Mutating a minibinder against RecX

The starting design was a 65-residue minibinder with three helices, the first of which lay across a largely helical surface of its target, the bacterial regulatory protein RecX. Nothing was measured at the bench: the structures and all effects on binding were computed.

The target sequence was: MTAPRAYDLTQMLQKTEAFCAYQERCSHEVVEKLKRLGAQDGEVIQILQALYDSRFLDDARFAHAYAVGKLRIKNWGVNKIKEGLQMKRIAPDLIQAALHQMYDEENYFGVLQQIAERKWRELAKEKDPWTRKQKLYRFLASRGFKYDEFSDLKFES

The starting binder was: SYDDVKLNEEEQELGNAMYGIYEVIKYLGNTSFSLEEILRSMIERKGLKVSEEVIQAILYRAKRN

Predicted complex (target, then binder):
């Protein structure tokens, strides 16, 4: 017999409920929390099932909140948001649904237009219009926007 | 085909939960649980009435990923 662990199943459940209540969490984040508390694999699965049953945990809800937050606060485009959700180990269908919902409900192209206009102004000292445009495109791509989303944008001089 | 079966909000939530739990099982390297076992266990535990057609539609969509 090994020494008793610091937390039993009930305590681990209570701590992970609080973890989820403090901030929207995905399943992967809860797994990492439970590992730090000393949970065995069977206990991880049991607690996840309980958290899903009680709606403390919902990867679809997380993915939507993540996409909206990254768009609004960080001004990330869809590719960068998708990469972040993949790093969180969100299932592909849930990522796709969250991105679709973001495009439908948020002012995605307004955010794109706004940051593109700001960057265009910052590039005013570039004398060659073609080079200025390519620098803008590289910037927008690095922020995760797709080429077909910004290639037709128009700008004031 | 199972692509034509329409899922209501609760049925979609079951699929989403099944996916979330299955991703963790894969991450842990545990092969004891299948997608179907997870889904049917959730249905039984929650006392839900879900048709076999809907169950197979959820599973079909999951497997194509």
């Amino acid at each position: 017999m090994t020494a008793p662990r610091a937390y039993d199943l009930t305590q681990m459940l209570q701590k992970t409920e609080a973890f989820c209540a403090y901030q929207e969490r995905c399943s992967h984040e809860v797994v990492e929390k439970l590992k730090r508390l000393g949970a065995q694999d069977g206990e991880v699965i049991q607690i996840l099932q309980a958290l899903y049953d009680s709606r403390f945990l919902d990867d679809a809800r997380f993915a939507h909140a993540y996409a909206v937050g990254k768009l609004r606060i960080k001004n990330w485009g869809v590719n960068k948001i998708k990469e972040g959700l993949q790093m969180k180990r969100i299932a592909p269908d849930l990522i796709q649904a969250a991105l679709h919902q973001m495009y439908d409900e948020e002012n995605y192209f307004g955010v794109l237009q706004q940051i593109a206009e700001r960057k265009w102004r910052e590039l005013a000292k570039e004398k060659d219009p073609w080079t200025r445009k390519q620098k803008l495109y590289r910037f927008l791509a690095s922020r995760g926007f797709k080429y077909d989303e910004f290639s037709d944008l128009k700008f004031e001089s | 085909s199972y692509d034509d079966v329409k899922l209501n909000e609760e049925e979609q939530e079951l699929g989403n939960a099944m996916y979330g739990i299955y991703e963790v099982i894969k991450y842990l390297g545990n092969t004891s649980f299948s997608l179907e076992e997870i889904l049917r266990s959730m249905i039984e535990r929650k006392g839900l009435k879900v048709s076999e057609e809907v169950i197979q539609a959820i599973l079909y969509r999951a497997k194509r990923n």

In the binder's first helix, A17 and I21 rested against target Y52, V24 against target S27, V31 and L48, and I25 against target I45. Binder Y27 and L28 held one end of this stretch, and E13 paired with target R55 at the other. Along the flank, binder Y19 and E23 met target A91. R45 reached from the second helix to target D53, and the terminal N65 to target D93. Each mutant of the binder was compared with the template, meaning the best design up to that point.

The first mutant, R45E, was strongly disfavored by the calculation. The arginine had lain against target Q49 and formed a salt bridge with D53. With glutamate, the binder could not be placed reliably, plausibly because an attraction had become a repulsion between acids.

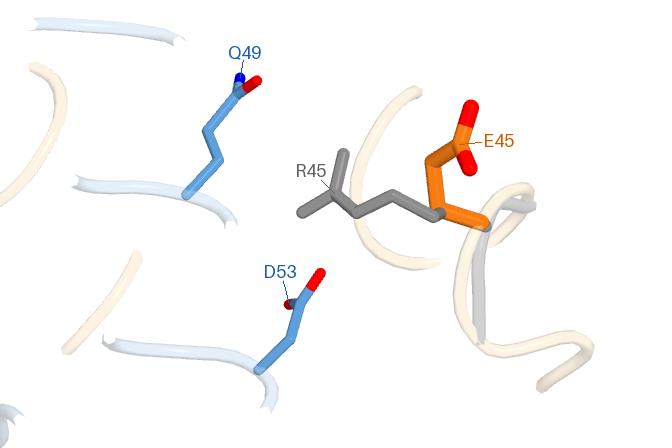
R45E laid onto the earlier pose, with the old side chain gray, the new one orange, and target Q49 and D53 blue. These views use one predicted model apiece and draw its polar contacts as dashes; a bond that most other predictions lack is treated as absent in the text.

R45Q was predicted to be damaging, though less severely. Glutamine can form hydrogen bonds but offers target D53 no positive charge. The binding mode was again uncertain, suggesting that repulsion was only part of the glutamate's problem.

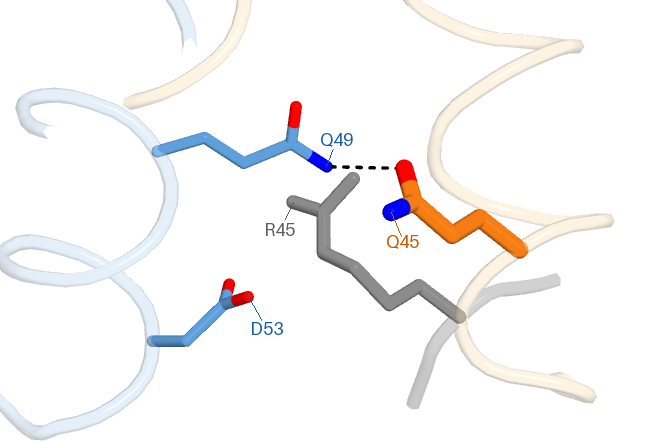
R45Q beside target Q49 and D53.

L28T, at the end of the first helix, was predicted to be very damaging. Leucine had touched target D41 and V44, and no dependable complex emerged without it. Threonine is shorter, more polar and less suited to a helix, any of which could have mattered.

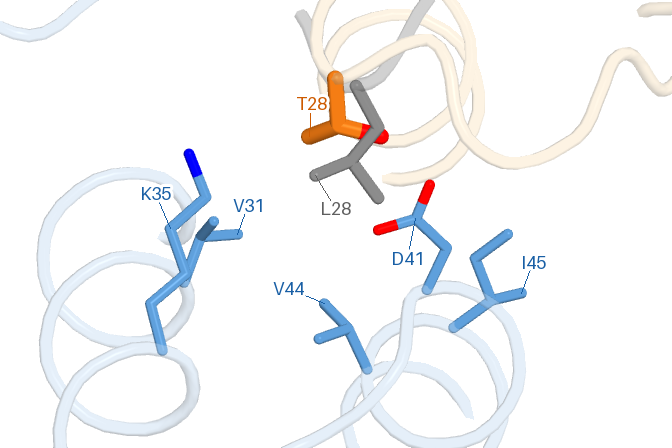
L28T laid onto the earlier pose, near target V31, K35, D41, V44 and I45.

The calculation heavily disfavored R45M, leaving the binder's position unresolved. Methionine kept a long, flexible chain that might have lain along target Q49, but it could not pair with D53. This template seemed to need the arginine's charged tip.

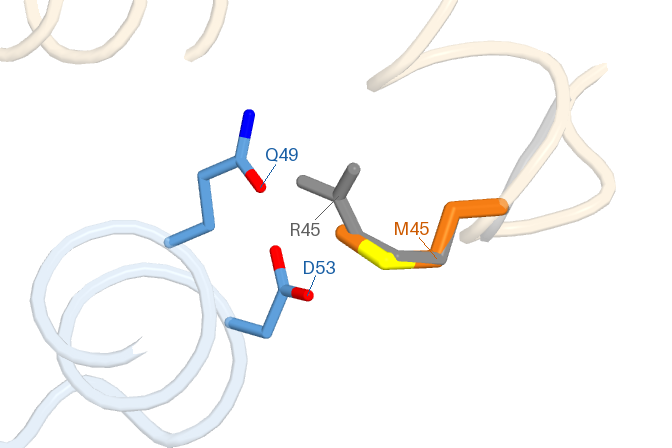
R45M laid onto the earlier pose, with target Q49 and D53.

Y27L was predicted to do severe damage. The tyrosine had nestled among target H28, V31 and R89 while hydrogen bonding to E32, and the mutant had no convincing placement. Leucine removed both the broad ring and the hydroxyl, so their contributions could not be separated.

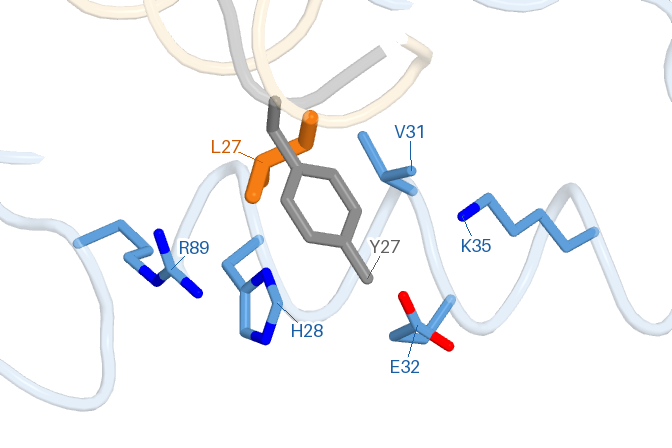
Y27L among target H28, V31, E32, K35 and R89.

N65Q was favored by the calculation. Asparagine had both touched and hydrogen bonded to target D93, whereas glutamine, one methylene longer, kept the touch without the bond. Elsewhere, binder K46 came to rest against target D53. A small adjustment of the whole interface may have helped, since the local contacts did not explain the gain. This mutant became the template.

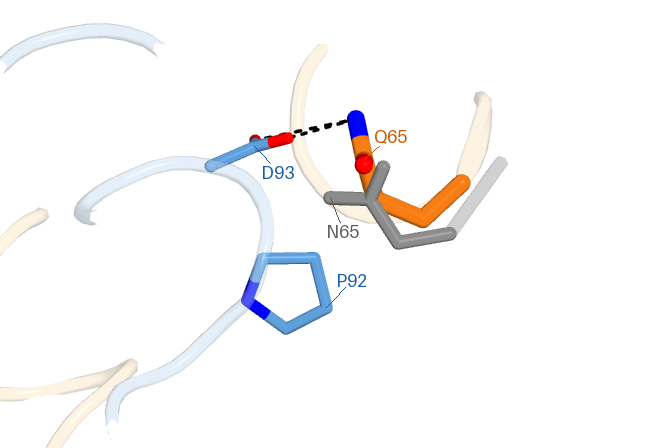
N65Q next to target P92 and D93.

On that template, E23R was strongly disfavored by the calculation. Glutamate had sat against target A91, and with arginine there was no trustworthy arrangement to inspect. A positive charge near target R89 may have been more than this template could accommodate.

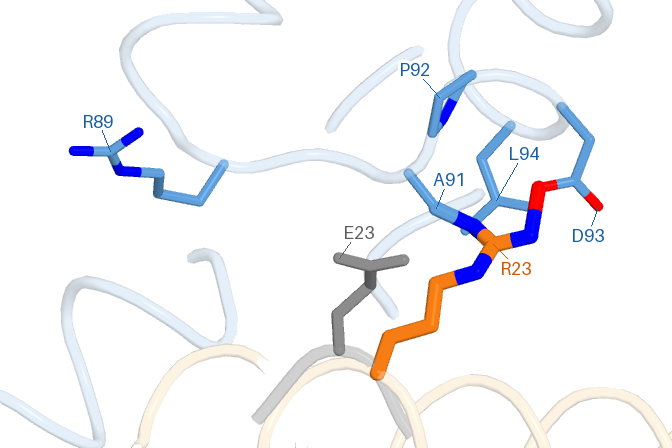
E23R with target R89, A91, P92, D93 and L94.

N16P was predicted to be highly damaging. Asparagine had contacted target A60 and L94, while proline made no lasting contact and the binder adopted a different pose. Proline lacks the backbone amide hydrogen that a helix needs, so it probably distorted the main binding helix.

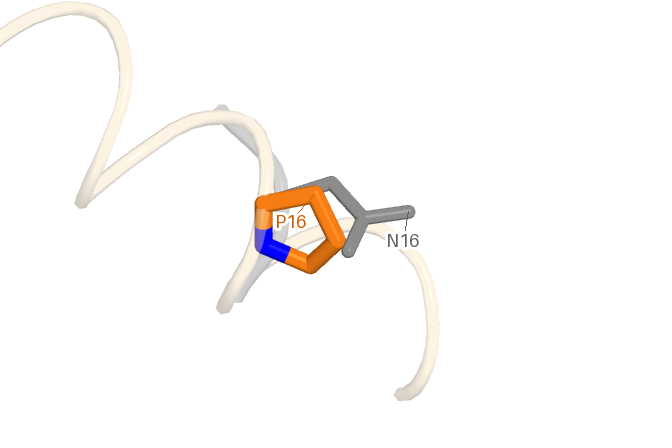
N16P, with the old binder laid onto the new pose.

The calculation also strongly disfavored Y27N, for which it found no reliable binding mode. Asparagine is polar, but probably too short to reach target E32 or cover H28, V31 and R89. Neither a hydrophobic leucine nor a small amide had stood in for tyrosine.

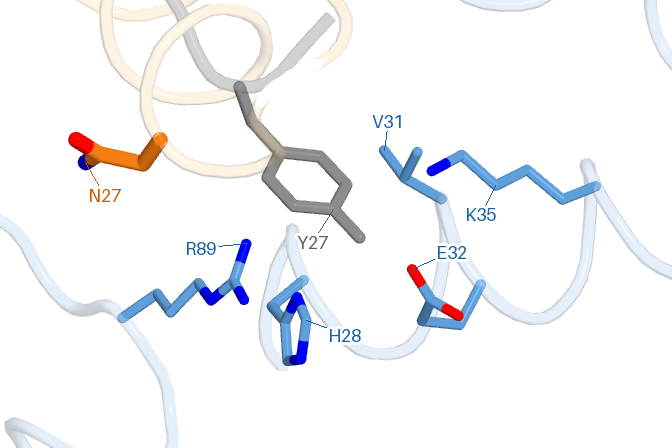
Y27N facing target H28, V31, E32, K35 and R89.

E23F was predicted to be very damaging. Where glutamate had met only target A91, the ring spread over R89, I90, A91 and P92. However, binder Y19 lost its hydrogen bond to target D93 and its contact with L94, and binder E13 lost its packing against target R55. The bulky ring seemed to gain local contact at the expense of the wider fit.

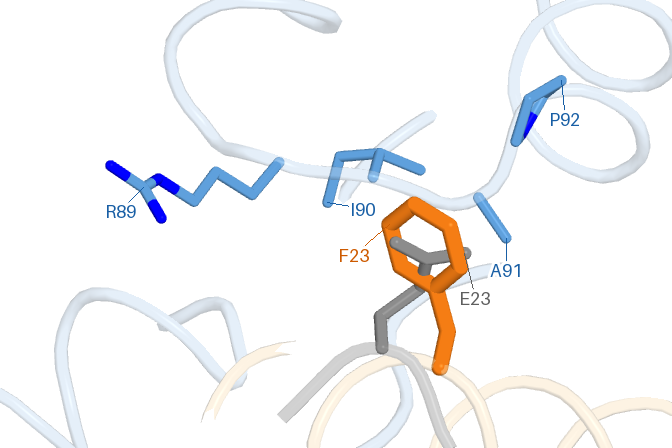
E23F alongside target R89, I90, A91 and P92.

Y22R was strongly favored by the calculation. Neither tyrosine nor arginine at this first-helix position held a steady contact with RecX, and the differences appeared elsewhere. In the following loop, binder N30 gained a hydrogen bond to target D41, and binder F33 settled against target D41 and G42. Meanwhile binder N16 left target A60 and L94, and binder I25 left target I45. The effect was presumably indirect, perhaps a change in how the helix and loop were seated. Y22R was carried forward with N65Q as the new template.

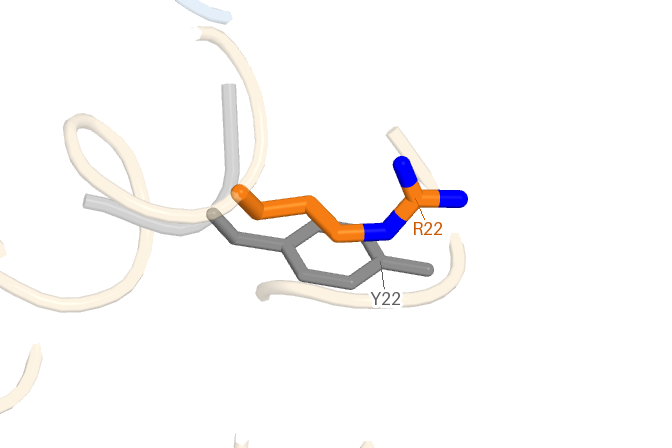
Y22R, with no target residue close enough to be drawn.

L28N was predicted to be severely damaging. Leucine had been leaning on target D41, and asparagine instead hydrogen bonded to target K35. The neighboring binder Y27 also came away from target H28 and V31. Together with the threonine result, this suggested that leucine's hydrophobic bulk kept this end of the helix seated, and that a new hydrogen bond was poor compensation.

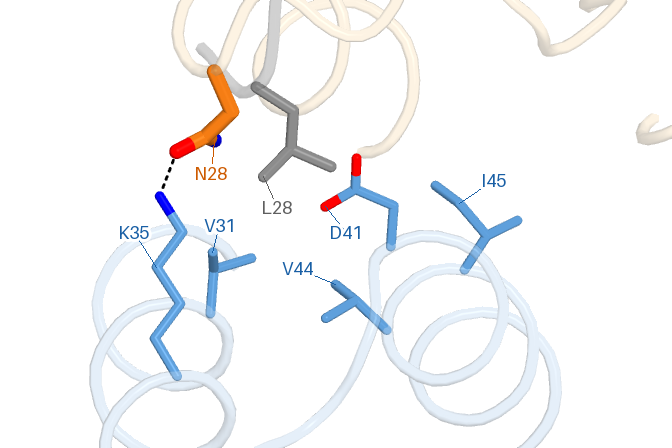
L28N near target V31, K35, D41, V44 and I45.

E10D was predicted to be tolerated, with no real change, so the template stayed. Neither acid engaged the target consistently from this spot early in the first helix, and the shorter one preserved the charge.

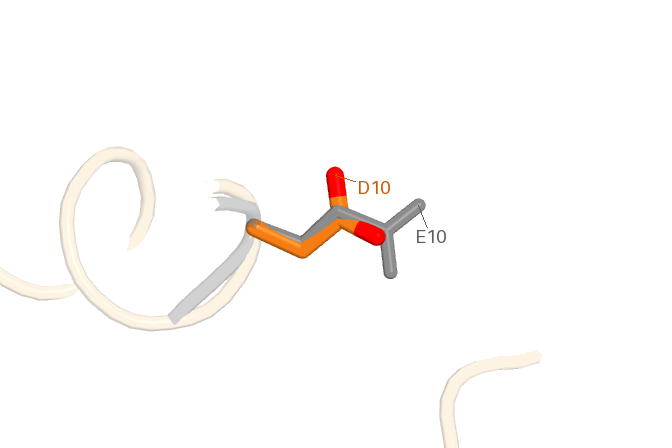
E10D, with no target residue within drawing range.

The calculation was indifferent to G15A, which was not kept. Alanine usually suits a helix better than glycine, but neither had a steady partner on RecX. Binder N16 gained contact with target L94, and binder Y27 with target E32. Against that, binder E13 lost packing with target R55, and binder Y19 lost target A91 and its hydrogen bond to D93. These shifts may have cancelled out.

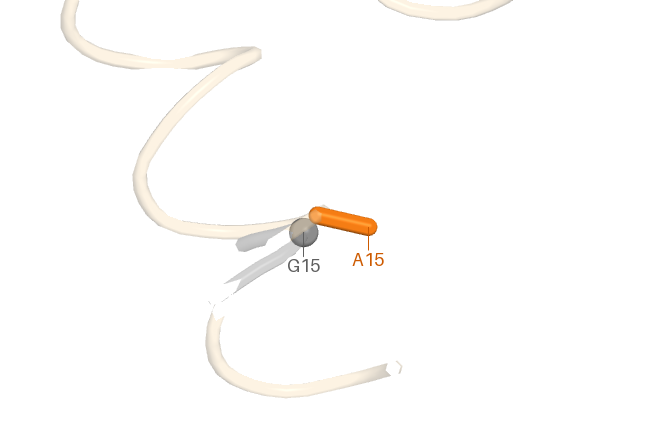
G15A, shown without any nearby target residue.

E23R, now made on the template containing Y22R, was predicted to be tolerated, though without a gain to carry forward. Arginine kept the contact with target A91, added P92, and hydrogen bonded to the backbone of R89, while lying close to that residue's like charge. Binder Y19 lost its hydrogen bond and binder R64 its salt bridge, both with target D93. The same mutation had been very damaging in the earlier prediction, so its cost depended on the background, which differed only at position 22.

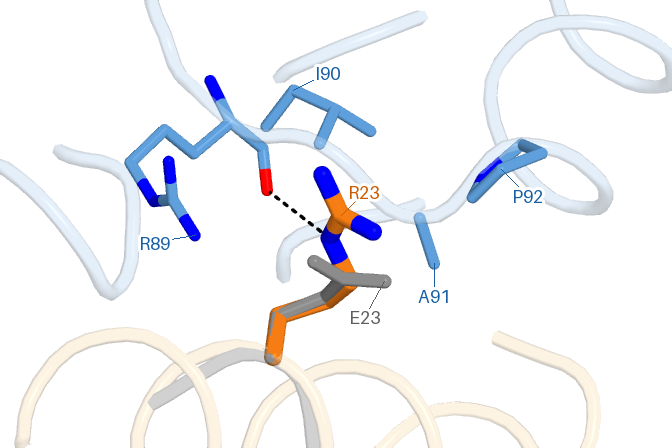
E23R beside target R89, I90, A91 and P92.

Y19F came out neutral in the calculation and was not adopted. Phenylalanine still covered target A91, D93 and L94, but had no hydroxyl for the hydrogen bond to D93. Binder R22 replaced R64 as the salt-bridge partner of target D93, and binder Q65 withdrew from target A91 and P92. The hydroxyl appeared dispensable, perhaps because the ring stayed and the aspartate found another partner.

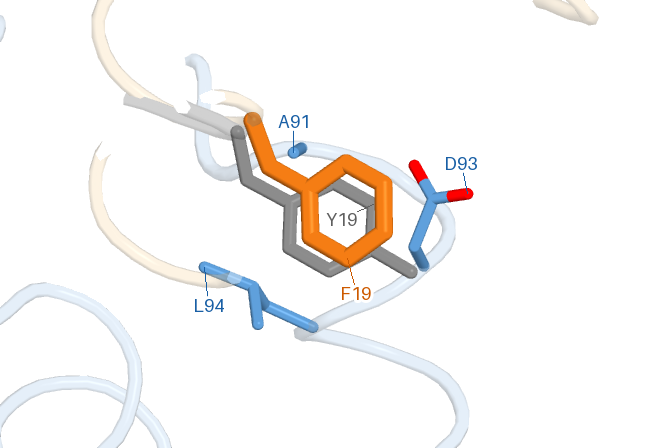
Y19F against target A91, D93 and L94.

R45T was predicted to be tolerated and left the template unchanged. Arginine had hydrogen bonded to target Q49 and paired with D53, whereas threonine only grazed D53. Given the earlier losses at this position, the added loop contacts may have made the salt bridge less necessary. Threonine was never tried in the starting design, however, so side chain and background could not be disentangled.

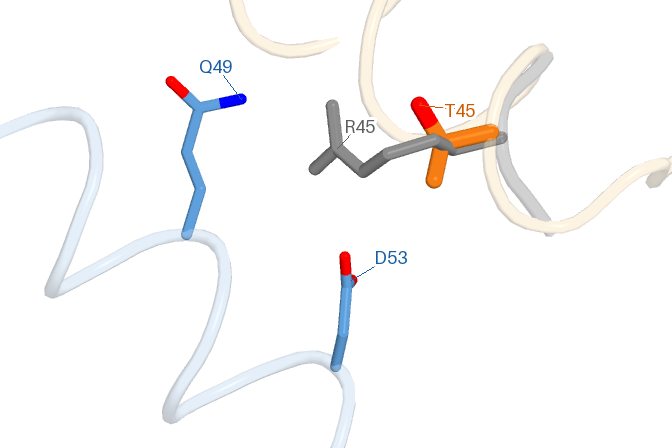
R45T with target Q49 and D53.

R64F, in the third helix, was neither favored nor disfavored by the calculation and was not retained. The salt bridge to target D93 disappeared, and the ring found no stable contact. Binder Y19 also lost its hydrogen bond to that aspartate, but binder R22 formed a salt bridge with it, possibly making up the difference.

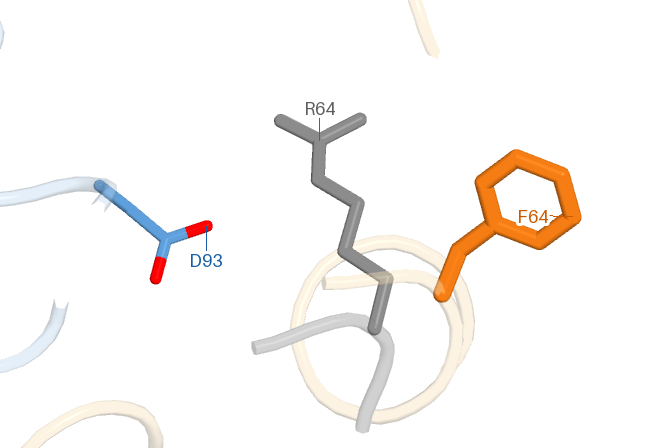
R64F near target D93.

R64W was predicted to make little difference and was also set aside. Tryptophan gave up the salt bridge to target D93 without settling on RecX, and binder Q65 lost target A91 and P92. This time R22 did not step in, though the gains included a hydrogen bond from binder K46 to the backbone of target D53. Both aromatic mutants suggested that the R64 salt bridge was expendable.

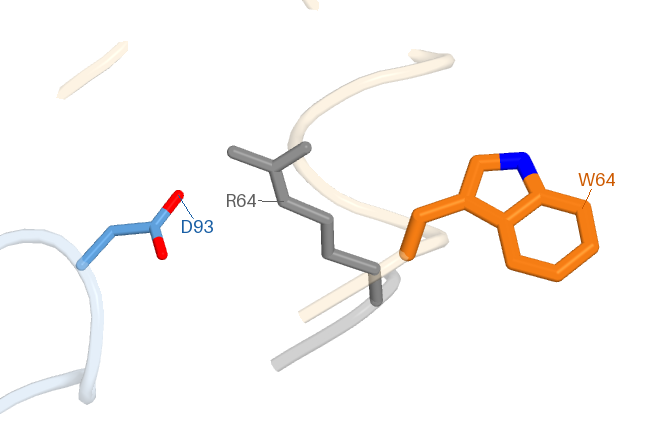
R64W near target D93.

The best design overall was Y22R+N65Q, strongly favored over the start by the calculation and with a confidently predicted interface. Its sequence was: SYDDVKLNEEEQELGNAMYGIREVIKYLGNTSFSLEEILRSMIERKGLKVSEEVIQAILYRAKRQ

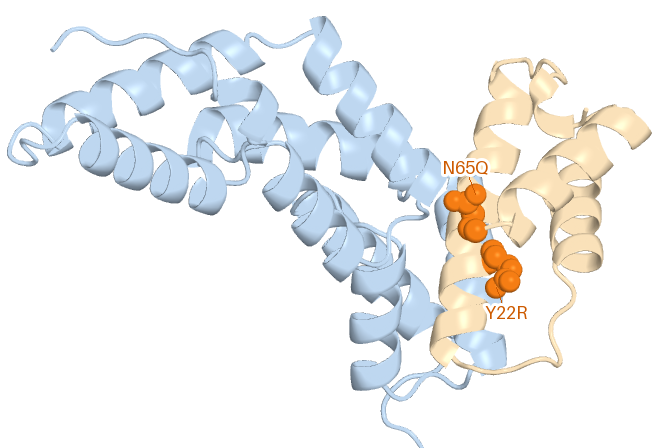
The whole final complex, with RecX pale blue, the binder pale orange, and the side chains of Y22R+N65Q as orange spheres.

What the predictions favored against RecX was an unbroken first helix with a hydrophobic face, placing binder A17 and I21 on target Y52 and binder V24 on target V31 and L48, although those positions were never varied. The clearest preferences were for tyrosine at binder position 27, covering target H28, V31 and R89 and bonding to E32, and for leucine at 28. Arginine at 22 was favored without a steady contact of its own, and brought binder N30 and F33 onto the region around target D41.

Near target A91 and D93, the predictions accepted either tyrosine or phenylalanine at binder position 19 and preferred glutamine to asparagine at 65; in the final complex that glutamine hydrogen bonded to target D93, including its backbone. Arginine at binder position 45 was the safest partner for target D53, though threonine was tolerated in the final background. The changes to avoid, by these calculations, were proline at 16, smaller side chains at 27, short polar ones at 28, phenylalanine at 23, and, at least without Y22R, arginine at 23 or an acidic or uncharged residue at 45.